Designing an antibody against VapC46

An aspartate on a loop of ribonuclease VapC46, from Mycobacterium tuberculosis, stands out at this binding site: the starting antibody Fv surrounds it with hydrogen bonds. All structures and outcomes here are predictions, with no measured affinities behind them.

Target: MAAIYLDSSAIVKLAVREPESDALRRYLRTRHPRVSSALARAEVMRALLDKGESARKAGRRALAHLDLLRVDKRVLDLAGGLLPFELRTLDAIHLATAQRLGVDLGRLCTYDDRMRDAAKTLGMAVIAPS

Starting design: VH: QVQLVQSGAEVKKPGASVKVSCKASGYTSTSGAMNWMRQAPGQGLEWMGWIFIGSGITTYADKFQGRVTFTLDTSISTAYMELSRLRSDDTAVYYCARFDQTDGDDPVAISIWGQGTLVTVSS VL: DVVMTQSPLSLPVTLGQPASISCRSSQSLDDDVFPPMLHWYLQKPGQSPQLLIYLVSKRASGVPDRFSGSGSGTDFTLKISRVEAEDVGVYYCMQELGMRYTFGQGTKLEIK

Structure prediction before any mutation:
């Protein structure tokens, strides 16, 4: 059974109600395993800093339902070489983490166009339920 | 039907290491997580962590971080658990376990268990 | 970590009578996104654990309908409507959160 990888844009939609959130929640209910990067601990909470305590609690719960994979030397070295040149470092770390899953990666879930395009170039199946 | 067959019982001294094998047979999956559990004599079950069987990516329970290592030999469909710096309270039956992959929607509960491997740590 | 507490730890039951096992989590398993990941296992003497109930109330394949599960929040219950000799063993609840698992201490069911 292959994993669903969520980047921080997808995790934030679990915490903040947006038009796509119901579709995303329905898609994820039975999808297992659900994974992301340990980076998401920081990215999600920073994205919710100005959204109130209710949103921050929802962010912590969304993160708690995922296995957050370590950012180790192997991931960092891979991320440092990912193309295109315009990839931001944190996005490259997400993509490197997903890429290391190999055949264990089912789909990458993102609502970020840059992440989607880079993931497709790397041959990943991408989804953004709406 | 996938079956999980584990290596035989082991007797170890404190300070040693043990490596338990778990071989999958039947329908072979190329993806998914293999979990490791243990059960001390007369006590309950305790989760130790898991390994993705395709990539070898691991997650360890906090209690075992730094002492346990999970590895794979995909050529023989075998997962391994190695526990180092053994203590007498590591005496337990060790299990590998995983999800059943026969459902079109992914299963959400661990249902396939190995037969268990008794590891005895005594001085 | 989520701590799971079972009661009773020992449960002698007369054959044919009902049995009830309680499992309480240290934090709510309710979530507006995901169903409670709470499962029940039976470990018969000398055997590996076997899945009985998953997602609180769903019976695993081949499990008789005399087994039922219920609960929400922090409180979950496994019921056996009529205990049979083959039901002897240790019952565990288990929860999953973020691919991490915790078990209750177990409830040993015996026939009086």
């Amino acid at each position: 059974m292959a994993a669903i990888y969520l980047d921080s844009s997808a995790i934030v939609k679990l915490a903040v109600r947006e038009p796509e959130s119901d579709a995303l929640r329905r898609y994820l209910r039975t999808r297992h395993p659900r994974v992301s990067s340990a980076l998401a601990r920081a990215e999600v909470m920073r994205a919710l800093l100005d959204k109130g305590e209710s949103a921050r609690k929802a962010g912590r719960r969304a993160l708690a339902h995922l296995d957050l994979l370590r950012v180790d030397k192997r991931v960092l070295d891979l991320a440092g070489g990912l193309l295109p040149f315009e990839l931001r470092t944190l996005d490259a770390i997400h993509l490197a983490t997903a890429q290391r899953l190999g055949v264990d990666l089912g789909r990458l879930c993102t609502y970020d166009d840059r992440m989607r395009d880079a993931a497709k170039t790397l041959g990943m199946a991408v989804i953004a339920p709406s | 039907q996938v079956q999980l067959v584990q290596s035989g019982a082991e007797v170890k001294k404190p300070g040693a290491s043990v490596k338990v094998s778990c071989k999958a047979s039947g329908y072979t999956s190329t993806s998914g997580a293999m979990n490791w559990m243990r059960q001390a004599p007369g006590q309950g079950l305790e989760w130790m962590g898991w390994i993705f069987i395709g990539s070898g990516i691991t997650t360890y329970a906090d209690k075992f971080q730094g002492r346990v290592t999970f590895t794979l030999d995909t050529s023989i469909s075998t997962a391994y658990m190695e526990l180092s710096r053994l203590r007498s309270d590591d005496t337990a039956v060790y299990y590998c376990a995983r999800f059943d992959q026969t459902d079109g929607d992914d299963p959400v509960a661990i249902s396939i268990w190995g037969q268990g491997t008794l590891v005895t740590v005594s001085s | 970590d989520v701590v799971m507490t079972q009661s009773p730890l020992s449960l002698p039951v007369t054959l044919g009578q009902p049995a009830s096992i309680s499992c309480r989590s240290s934090q709510s398993l309710d979530d507006d996104v995901f169903p409670p990941m709470l499962h029940w296992y039976l470990q018969k003497p000398g055997q590996s654990p076997q899945l009985l109930i998953y997602l609180v109330s769903k019976r695993a394949s081949g499990v008789p309908d005399r087994f039922s599960g219920s609960g929400s929040g922090t409180d979950f219950t496994l019921k056996i409507s009529r205990v049979e000799a083959e039901d002897v063993g240790v019952y565990y609840c288990m929860q999953e959160l973020g691919m991490r698992y915790t078990f209750g201490q177990g409830t040993k069911l015996e026939i009086k």

HC and LC mark the antibody's heavy and light chain residues, and unmarked residues are the target's. Numbering is sequential along each chain. The heavy chain meets that aspartate, Asp104, along with Leu101 and Asp67, while the light chain reaches Leu14, Arg29, Arg61 and His65. Each trial modifies the reference, the best design so far, and is compared with it.

Trial 1. What comes of HC Phe99 to Leu, LC Val33 to Ile, LC Pro35 to Ile and LC Tyr101 to Leu? The phenylalanine touches Met1 and His32, the valine Leu14 and Arg25, and the proline Arg29. The tyrosine has no lasting contact.

Prediction: The set is harmful. HC Leu99 only grazes Met1, and the light chain loses its hold on Ala64, which may outweigh a new backbone hydrogen bond from LC Ile35 to Arg29.

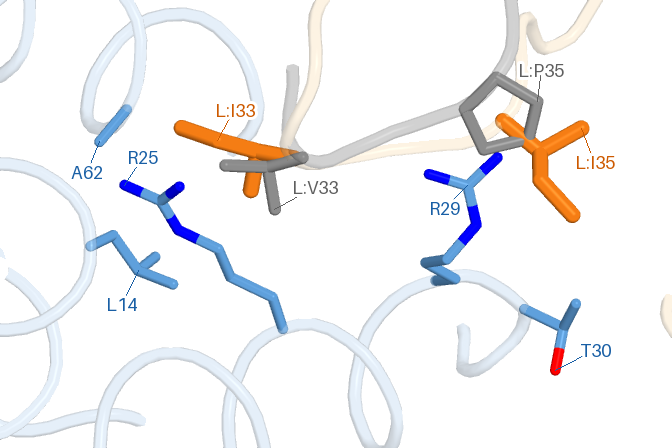
LC Val33 to Ile and LC Pro35 to Ile near Leu14 and Arg29, with old side chains gray, new ones orange and target residues blue. These views use one predicted model apiece and draw its polar contacts as dashes; the description keeps to bonds found in a majority of the models.

Trial 2. What about just LC Val33 to Ile, LC Pro35 to Ile and LC Tyr101 to Leu?

Prediction: This is also harmful. The isoleucines reach Leu14, Ala62 and Arg29, but LC Asp31 loses its salt bridge to Arg61. Keeping HC Phe99 is not enough to rescue the set.

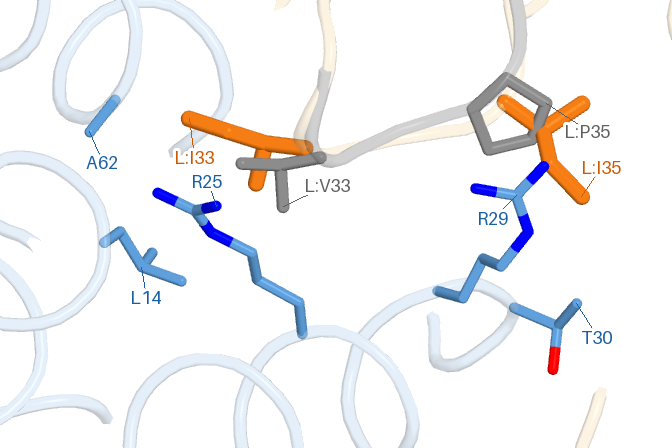
LC Val33 to Ile and LC Pro35 to Ile beside Leu14, Arg29 and Ala62.

Trial 3. And LC Val33 to Ile with LC Pro35 to Ile alone?

Prediction: The pair is neutral, and the start remains the reference. LC Ile33 lies against Leu14, Arg61, Ala62 and His65. Comparison with trial 2 implicates LC Leu101 in this background, presumably indirectly, since it makes no stable target contact.

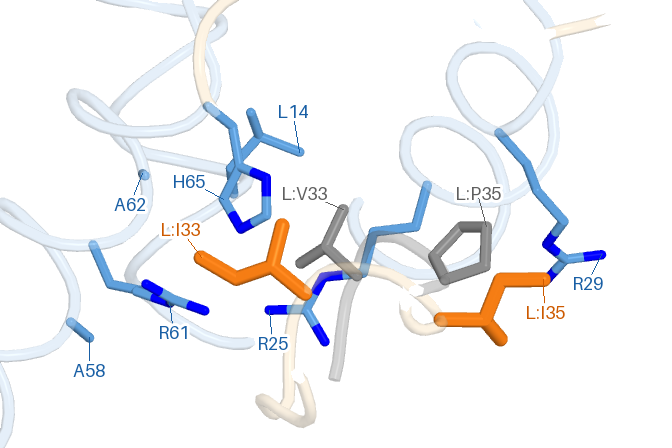
LC Val33 to Ile and LC Pro35 to Ile among Leu14, Arg29, Arg61 and His65.

Trial 4. How do HC Ser29 to Ile, HC Ser31 to Leu, HC Asp106 to Met and LC Gly98 to Ser fare? HC Ser31 hydrogen-bonds to Met1 and touches Ala2 and Asp104, and the glycine bonds to Ala64's backbone. HC Ser29 skims Met1, and the aspartate skims Thr30.

Prediction: They are strongly deleterious. No reliable binding arrangement emerges, so contacts cannot identify the cause.

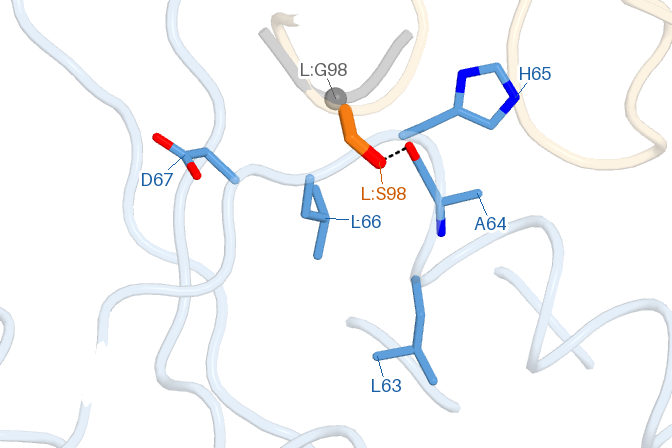
LC Gly98 to Ser beside Ala64 and His65.

Trial 5. What follows from HC Ala33 to Val, LC Asp30 to Ala and LC Pro35 to Ile? The old alanine has no regular partner, the aspartate's backbone bonds to Arg61, and the proline rests against Arg29.

Prediction: The combination is slightly beneficial and becomes the reference. LC Ala30 keeps the backbone bond, which needs no acidic side chain. LC Ile35 extends to Thr30 and HC Val33 brushes Pro33, so a somewhat closer fit may explain the gain.

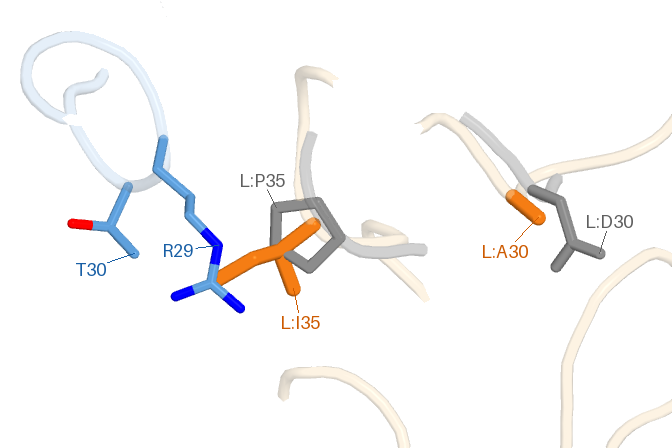
LC Pro35 to Ile and LC Asp30 to Ala, with Arg29 and Thr30.

Trial 6. What happens with HC Trp50 to His, HC Phe52 to His and HC Asp106 to Trp? The old tryptophan meets Asp67, the phenylalanine sits among Ala3, Pro33, Val35, Leu101 and Asp104, and the aspartate grazes Thr30 and Arg31.

Prediction: The effect is severely harmful, and the antibody can no longer be placed with confidence. Polar histidine plausibly suits the phenylalanine's largely hydrophobic patch poorly, though that mutation is not isolated.

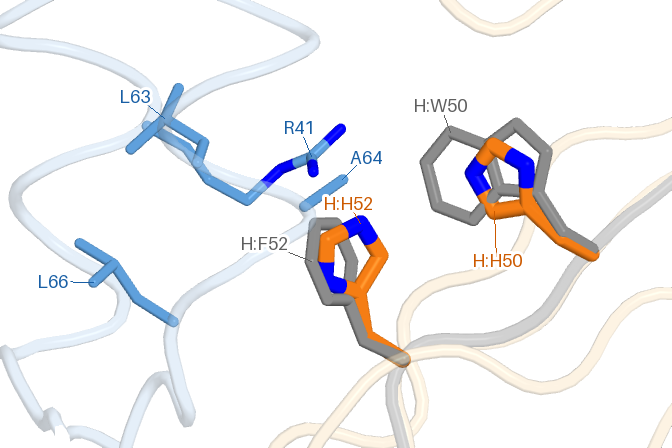
HC Phe52 to His and HC Trp50 to His near Arg41, Leu63 and Leu66, with the old binder laid onto the new pose.

Trial 7. What do HC Phe99 to Leu and LC Ala30 to Glu do? The ring contacts Met1 and His32, and the alanine's backbone bonds to Arg61.

Prediction: They are harmless but are not kept. The leucine scarcely reaches His32, and the hydrogen bond and salt bridge to Arg61 disappear. New packing of HC Val33 and HC Trp50 against Pro33 may compensate.

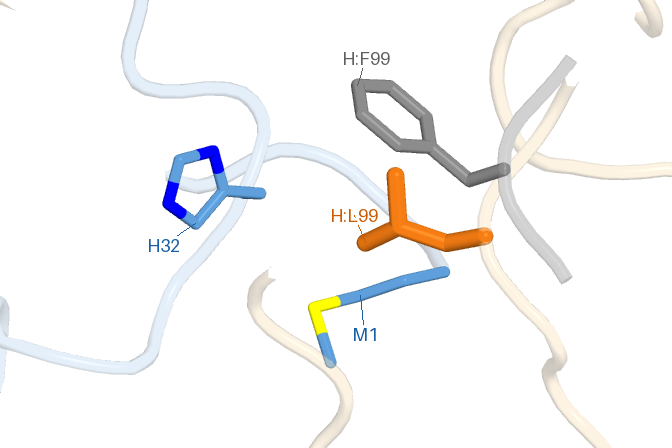
HC Phe99 to Leu beside Met1 and His32.

Trial 8. How about HC Gly54 to Arg, HC Ser55 to His and LC Ala30 to Asp? The glycine and serine, both in CDR-H2, hydrogen-bond to Asp104, and the serine also touches Leu101. The alanine bonds to Arg61.

Prediction: This is strongly deleterious, leaving no trustworthy complex. Since the start accommodates LC Asp30, suspicion falls on the heavy chain pair, which adds bulk and removes a hydroxyl beside Asp104.

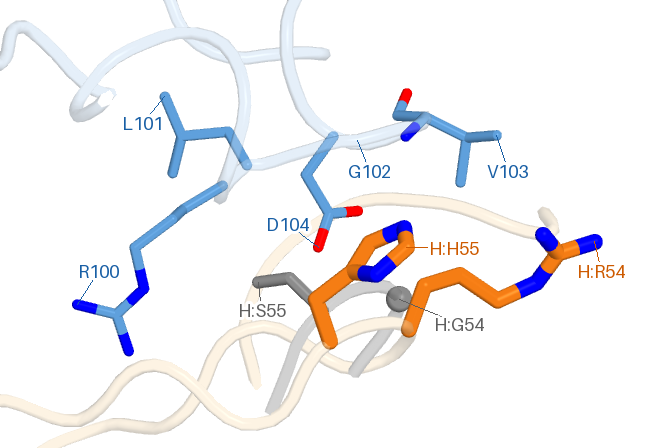
HC Ser55 to His and HC Gly54 to Arg by Leu101 and Asp104.

Trial 9. What results from HC Thr30 to Ile, HC Trp50 to Met and LC Phe34 to Gln? The threonine skims Val103 and Asp104, the tryptophan meets Asp67, and the phenylalanine contacts Leu14, Arg34 and His65.

Prediction: The result is neutral, and the reference stands. LC Gln34 hydrogen-bonds to Arg34 and the backbones of Leu28 and Arg31, perhaps replacing what the ring supplies through packing. HC Ile30 settles against Val103, while HC Met50 hardly reaches Asp67.

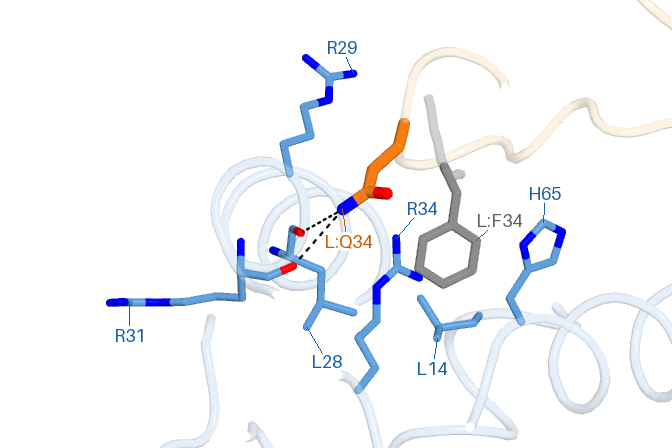
LC Phe34 to Gln among Leu28, Arg31 and Arg34.

Trial 10. What of HC Gly32 to Asp, HC Gly54 to Tyr, LC Asp31 to Ser and LC Gly98 to Phe? Both heavy chain glycines bond to Asp104 through their backbones. LC Asp31 pairs with Arg61 and bonds to His65, and LC Gly98 bonds to Ala64.

Prediction: Together they are very harmful. HC Asp32 puts a negative charge beside Asp104, and LC Ser31 gives up the salt bridge. Both new aromatics keep their backbone bonds, so unfavorable electrostatics is a plausible cause.

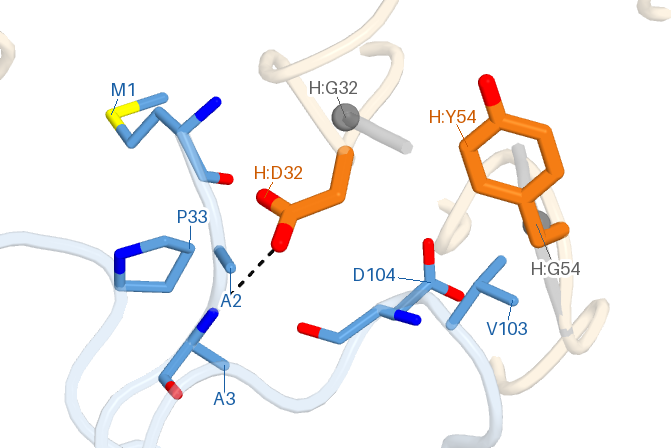
HC Gly32 to Asp and HC Gly54 to Tyr around Ala3, Val103 and Asp104.

Trial 11. Where do HC Ile53 to Thr, LC Ala30 to Glu, LC Ile35 to Gly and LC Met37 to Leu lead? LC Ile35 covers Arg29 and Thr30, and the alanine bonds to Arg61. HC Ile53 grazes Asp104, and the methionine grazes His32 and Arg34.

Prediction: The set is deleterious. LC Glu30 bonds to His65 through its backbone, but LC Gly35 loses touch with the target and the Arg61 salt bridge breaks. Either loss could contribute.

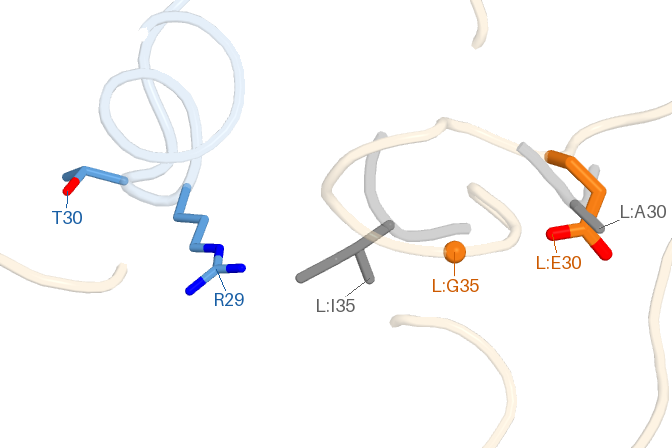
LC Ala30 to Glu and LC Ile35 to Gly, with Arg29 and Thr30.

Trial 12. How do HC Gly54 to Lys, HC Ser55 to Met, HC Asp106 to Gln and LC Ile35 to Glu perform? The glycine and serine hold Asp104, the aspartate skims Thr30 and Arg31, and the isoleucine covers Arg29 and Thr30.

Prediction: They are harmful, although HC Gln106 gains a hydrogen bond to Thr30. HC Lys54 and HC Met55 keep their backbone bonds to Asp104, but those from the serine hydroxyl and HC Gly32 vanish, probably loosening this anchor.

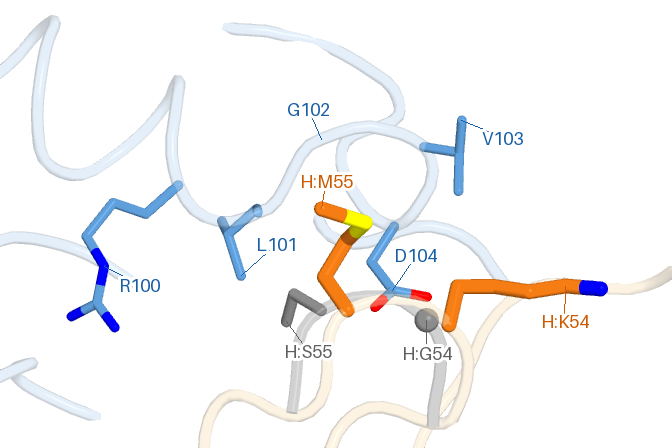
HC Ser55 to Met and HC Gly54 to Lys by Leu101, Val103 and Asp104.

Trial 13. What comes of HC Trp50 to Phe, HC Asp100 to Val, LC Val33 to Ile and LC Pro36 to Asp? The tryptophan meets Asp67, and the old valine meets Leu14 and Arg25. The other two have no persistent contacts.

Prediction: The set is beneficial, and all four enter the reference. HC Phe50 still meets Asp67, LC Ile33 touches Leu14, and the others stay off the target. These contacts do not explain the gain, which might involve loop shape.

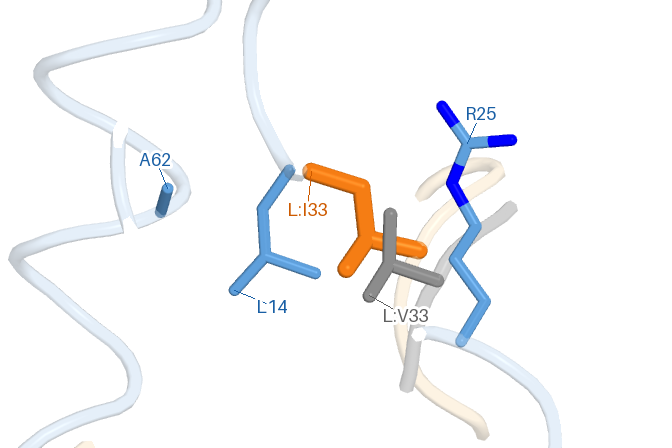
LC Val33 to Ile near Leu14, Arg25 and Ala62.

Trial 14. What if two are reversed, HC Phe50 to Trp at Asp67 and LC Ile33 to Val at Leu14?

Prediction: The reversal is deleterious. The tryptophan adds a hydrogen bond to Asp67, but the light chain loses the Arg61 salt bridge and packing against Ala64 and Pro33. At least one of HC Phe50 and LC Ile33 therefore appears useful here.

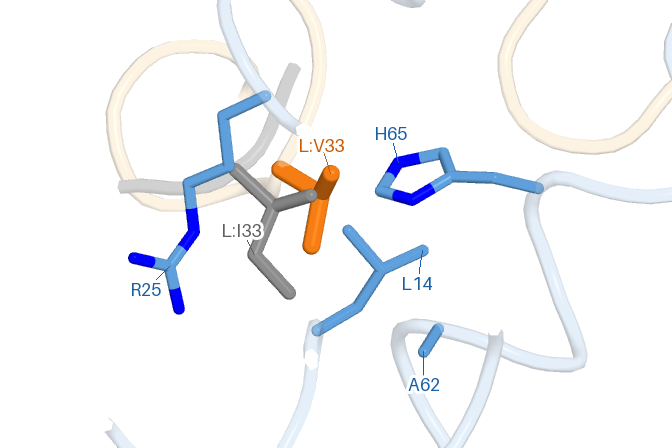
LC Ile33 to Val near Leu14, Arg25 and His65.

Trial 15. What about HC Pro107 to His, LC Ile33 to Trp and LC Met37 to Asp? The proline has no regular partner, the isoleucine touches Leu14, and the methionine touches His32.

Prediction: They are neutral and are not kept. The histidine bonds to Met1's backbone, the tryptophan spreads across Leu14, Arg25, Leu28, Arg34 and His65, and the aspartate pairs with Arg34. Neighboring LC Phe34 and LC Ile35 lose packing, possibly cancelling the gains.

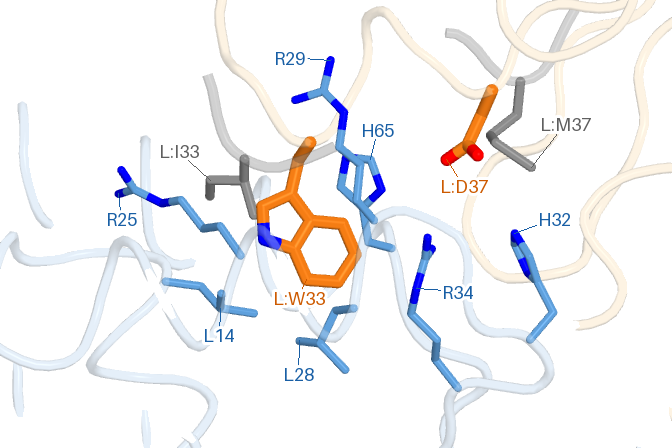
LC Ile33 to Trp and LC Met37 to Asp among Leu14, His32 and Arg34.

Trial 16. What do HC Asp103 to Gly and LC Ile33 to Gly do? Only the isoleucine has a lasting contact, with Leu14.

Prediction: The pair is harmless, leaving the reference unchanged. LC Gly33 trades Leu14 for a backbone hydrogen bond to Arg29, suggesting that this loop can meet the target in several ways.

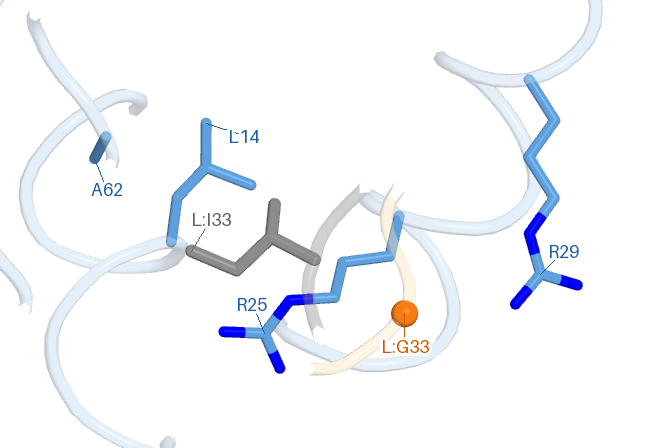
LC Ile33 to Gly near Leu14 and Arg29.

Trial 17. What happens with HC Ala109 to Tyr and LC Tyr101 to Leu, CDR3 positions without stable target contacts?

Prediction: They are slightly helpful and join the reference. Neither engages the target, but HC Gln101 and LC Ile35 gain contacts with Thr30, suggesting an indirect effect. Given trial 2, the effect of LC Leu101 may depend on the surrounding sequence.

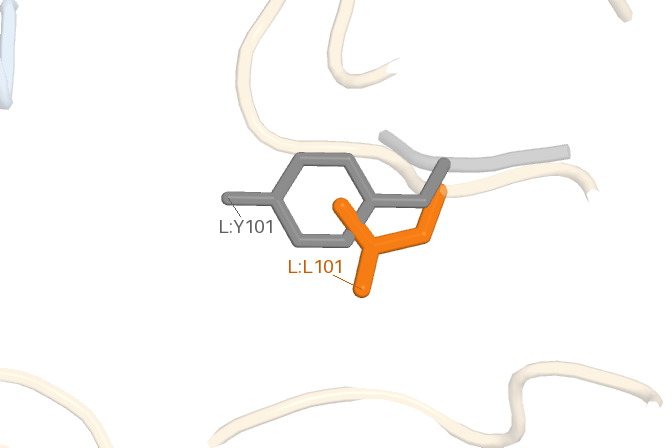
LC Tyr101 to Leu, with no target residue close enough to draw.

Trial 18. How do HC Thr30 to Phe, HC Ser31 to Ile, HC Ile57 to Trp and LC Ile33 to Tyr fare? The threonine skims Val103 and Asp104, and the serine touches Asp104. HC Ile57 meets Arg100 and Leu101, and LC Ile33 meets Leu14 and Arg25.

Prediction: The outcome is neutral, and none is kept. The tryptophan reaches Leu69, Val75, Thr97 and Arg100, and the tyrosine hydrogen-bonds to Arg17 and Arg25. Lost backbone bonds to Asp104 and Arg61 may offset these additions.

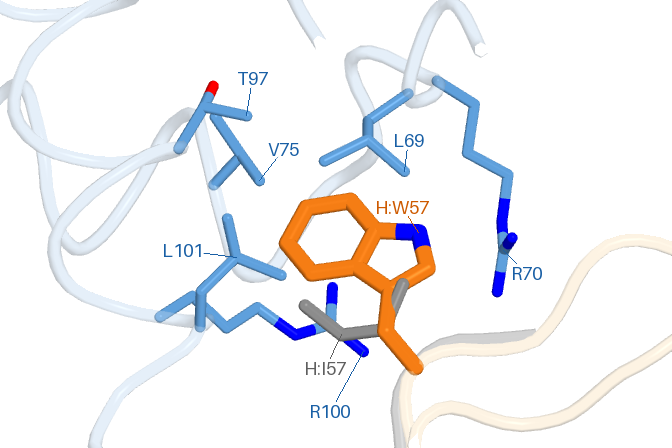
HC Ile57 to Trp among Leu69, Val75, Thr97 and Arg100.

Trial 19. What follows from HC Ser31 to Val, HC Asp105 to Leu, LC Ser28 to Glu and LC Gly98 to Trp? HC Ser31 touches Asp104, and the glycine bonds to Ala64. The aspartate brushes Thr30 and Arg31, and LC Ser28 brushes Arg61.

Prediction: These are harmless but are not adopted. The valine shifts to Val103, and the glutamate's backbone bonds to Arg61. The tryptophan lies against Arg61, Ala64 and His65 without the glycine's backbone bond, so gains and losses seem to balance.

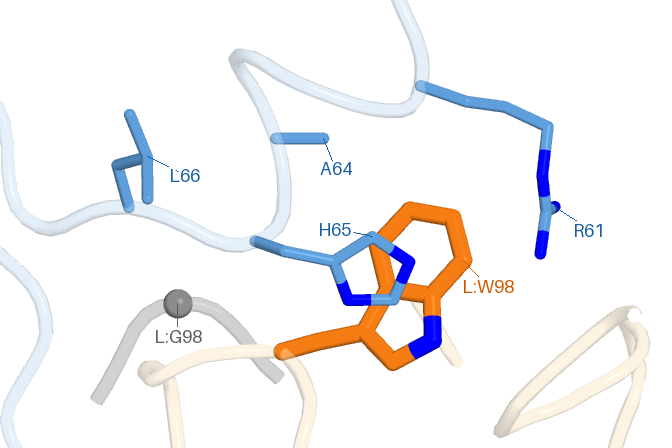
LC Gly98 to Trp beside Arg61, Ala64 and His65.

The best design is the reference from trial 17, predicted to be far better than the start, with a confidently modelled interface. It carries HC Val33, HC Phe50, HC Val100 and HC Tyr109, together with LC Ala30, LC Ile33, LC Ile35, LC Asp36 and LC Leu101.

Final design: VH: QVQLVQSGAEVKKPGASVKVSCKASGYTSTSGVMNWMRQAPGQGLEWMGFIFIGSGITTYADKFQGRVTFTLDTSISTAYMELSRLRSDDTAVYYCARFVQTDGDDPVYISIWGQGTLVTVSS VL: DVVMTQSPLSLPVTLGQPASISCRSSQSLADDIFIDMLHWYLQKPGQSPQLLIYLVSKRASGVPDRFSGSGSGTDFTLKISRVEAEDVGVYYCMQELGMRLTFGQGTKLEIK

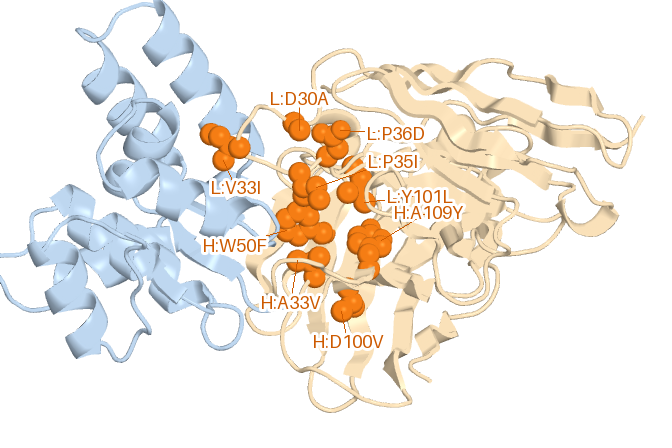
The whole final complex, with the target pale blue, the binder pale orange and side chains that differ from the start as orange spheres.

What does this target want? The predictions favor small residues around Asp104, where HC Gly32, HC Gly54 and HC Ser55 supply backbone and hydroxyl hydrogen bonds. Beside them, they favor hydrophobic HC Phe52 and HC Ile57 against Leu101, with HC Phe50 and the hydroxyl of HC Thr59 at Asp67. Polar CDR-H3 residues meet Thr30 and Arg31.

On the light chain, the favored design sets acidic LC Asp31 against Arg61, hydrophobic LC Ile35 against Arg29 and Thr30, and the backbone of LC Gly98 against Ala64. LC position 33 is permissive, with anything from glycine to tryptophan appearing in neutral combinations, and LC position 34 accepts a ring or a hydrogen-bonding amide.

The predictions argue against negative charge beside Asp104, bulky replacements at HC positions 54 and 55, histidines in place of the CDR-H2 aromatics, and glycine or glutamate at LC position 35, though each warning rests on mutations made together. They show no clear reward for large side chains whose new contacts come at the expense of existing ones.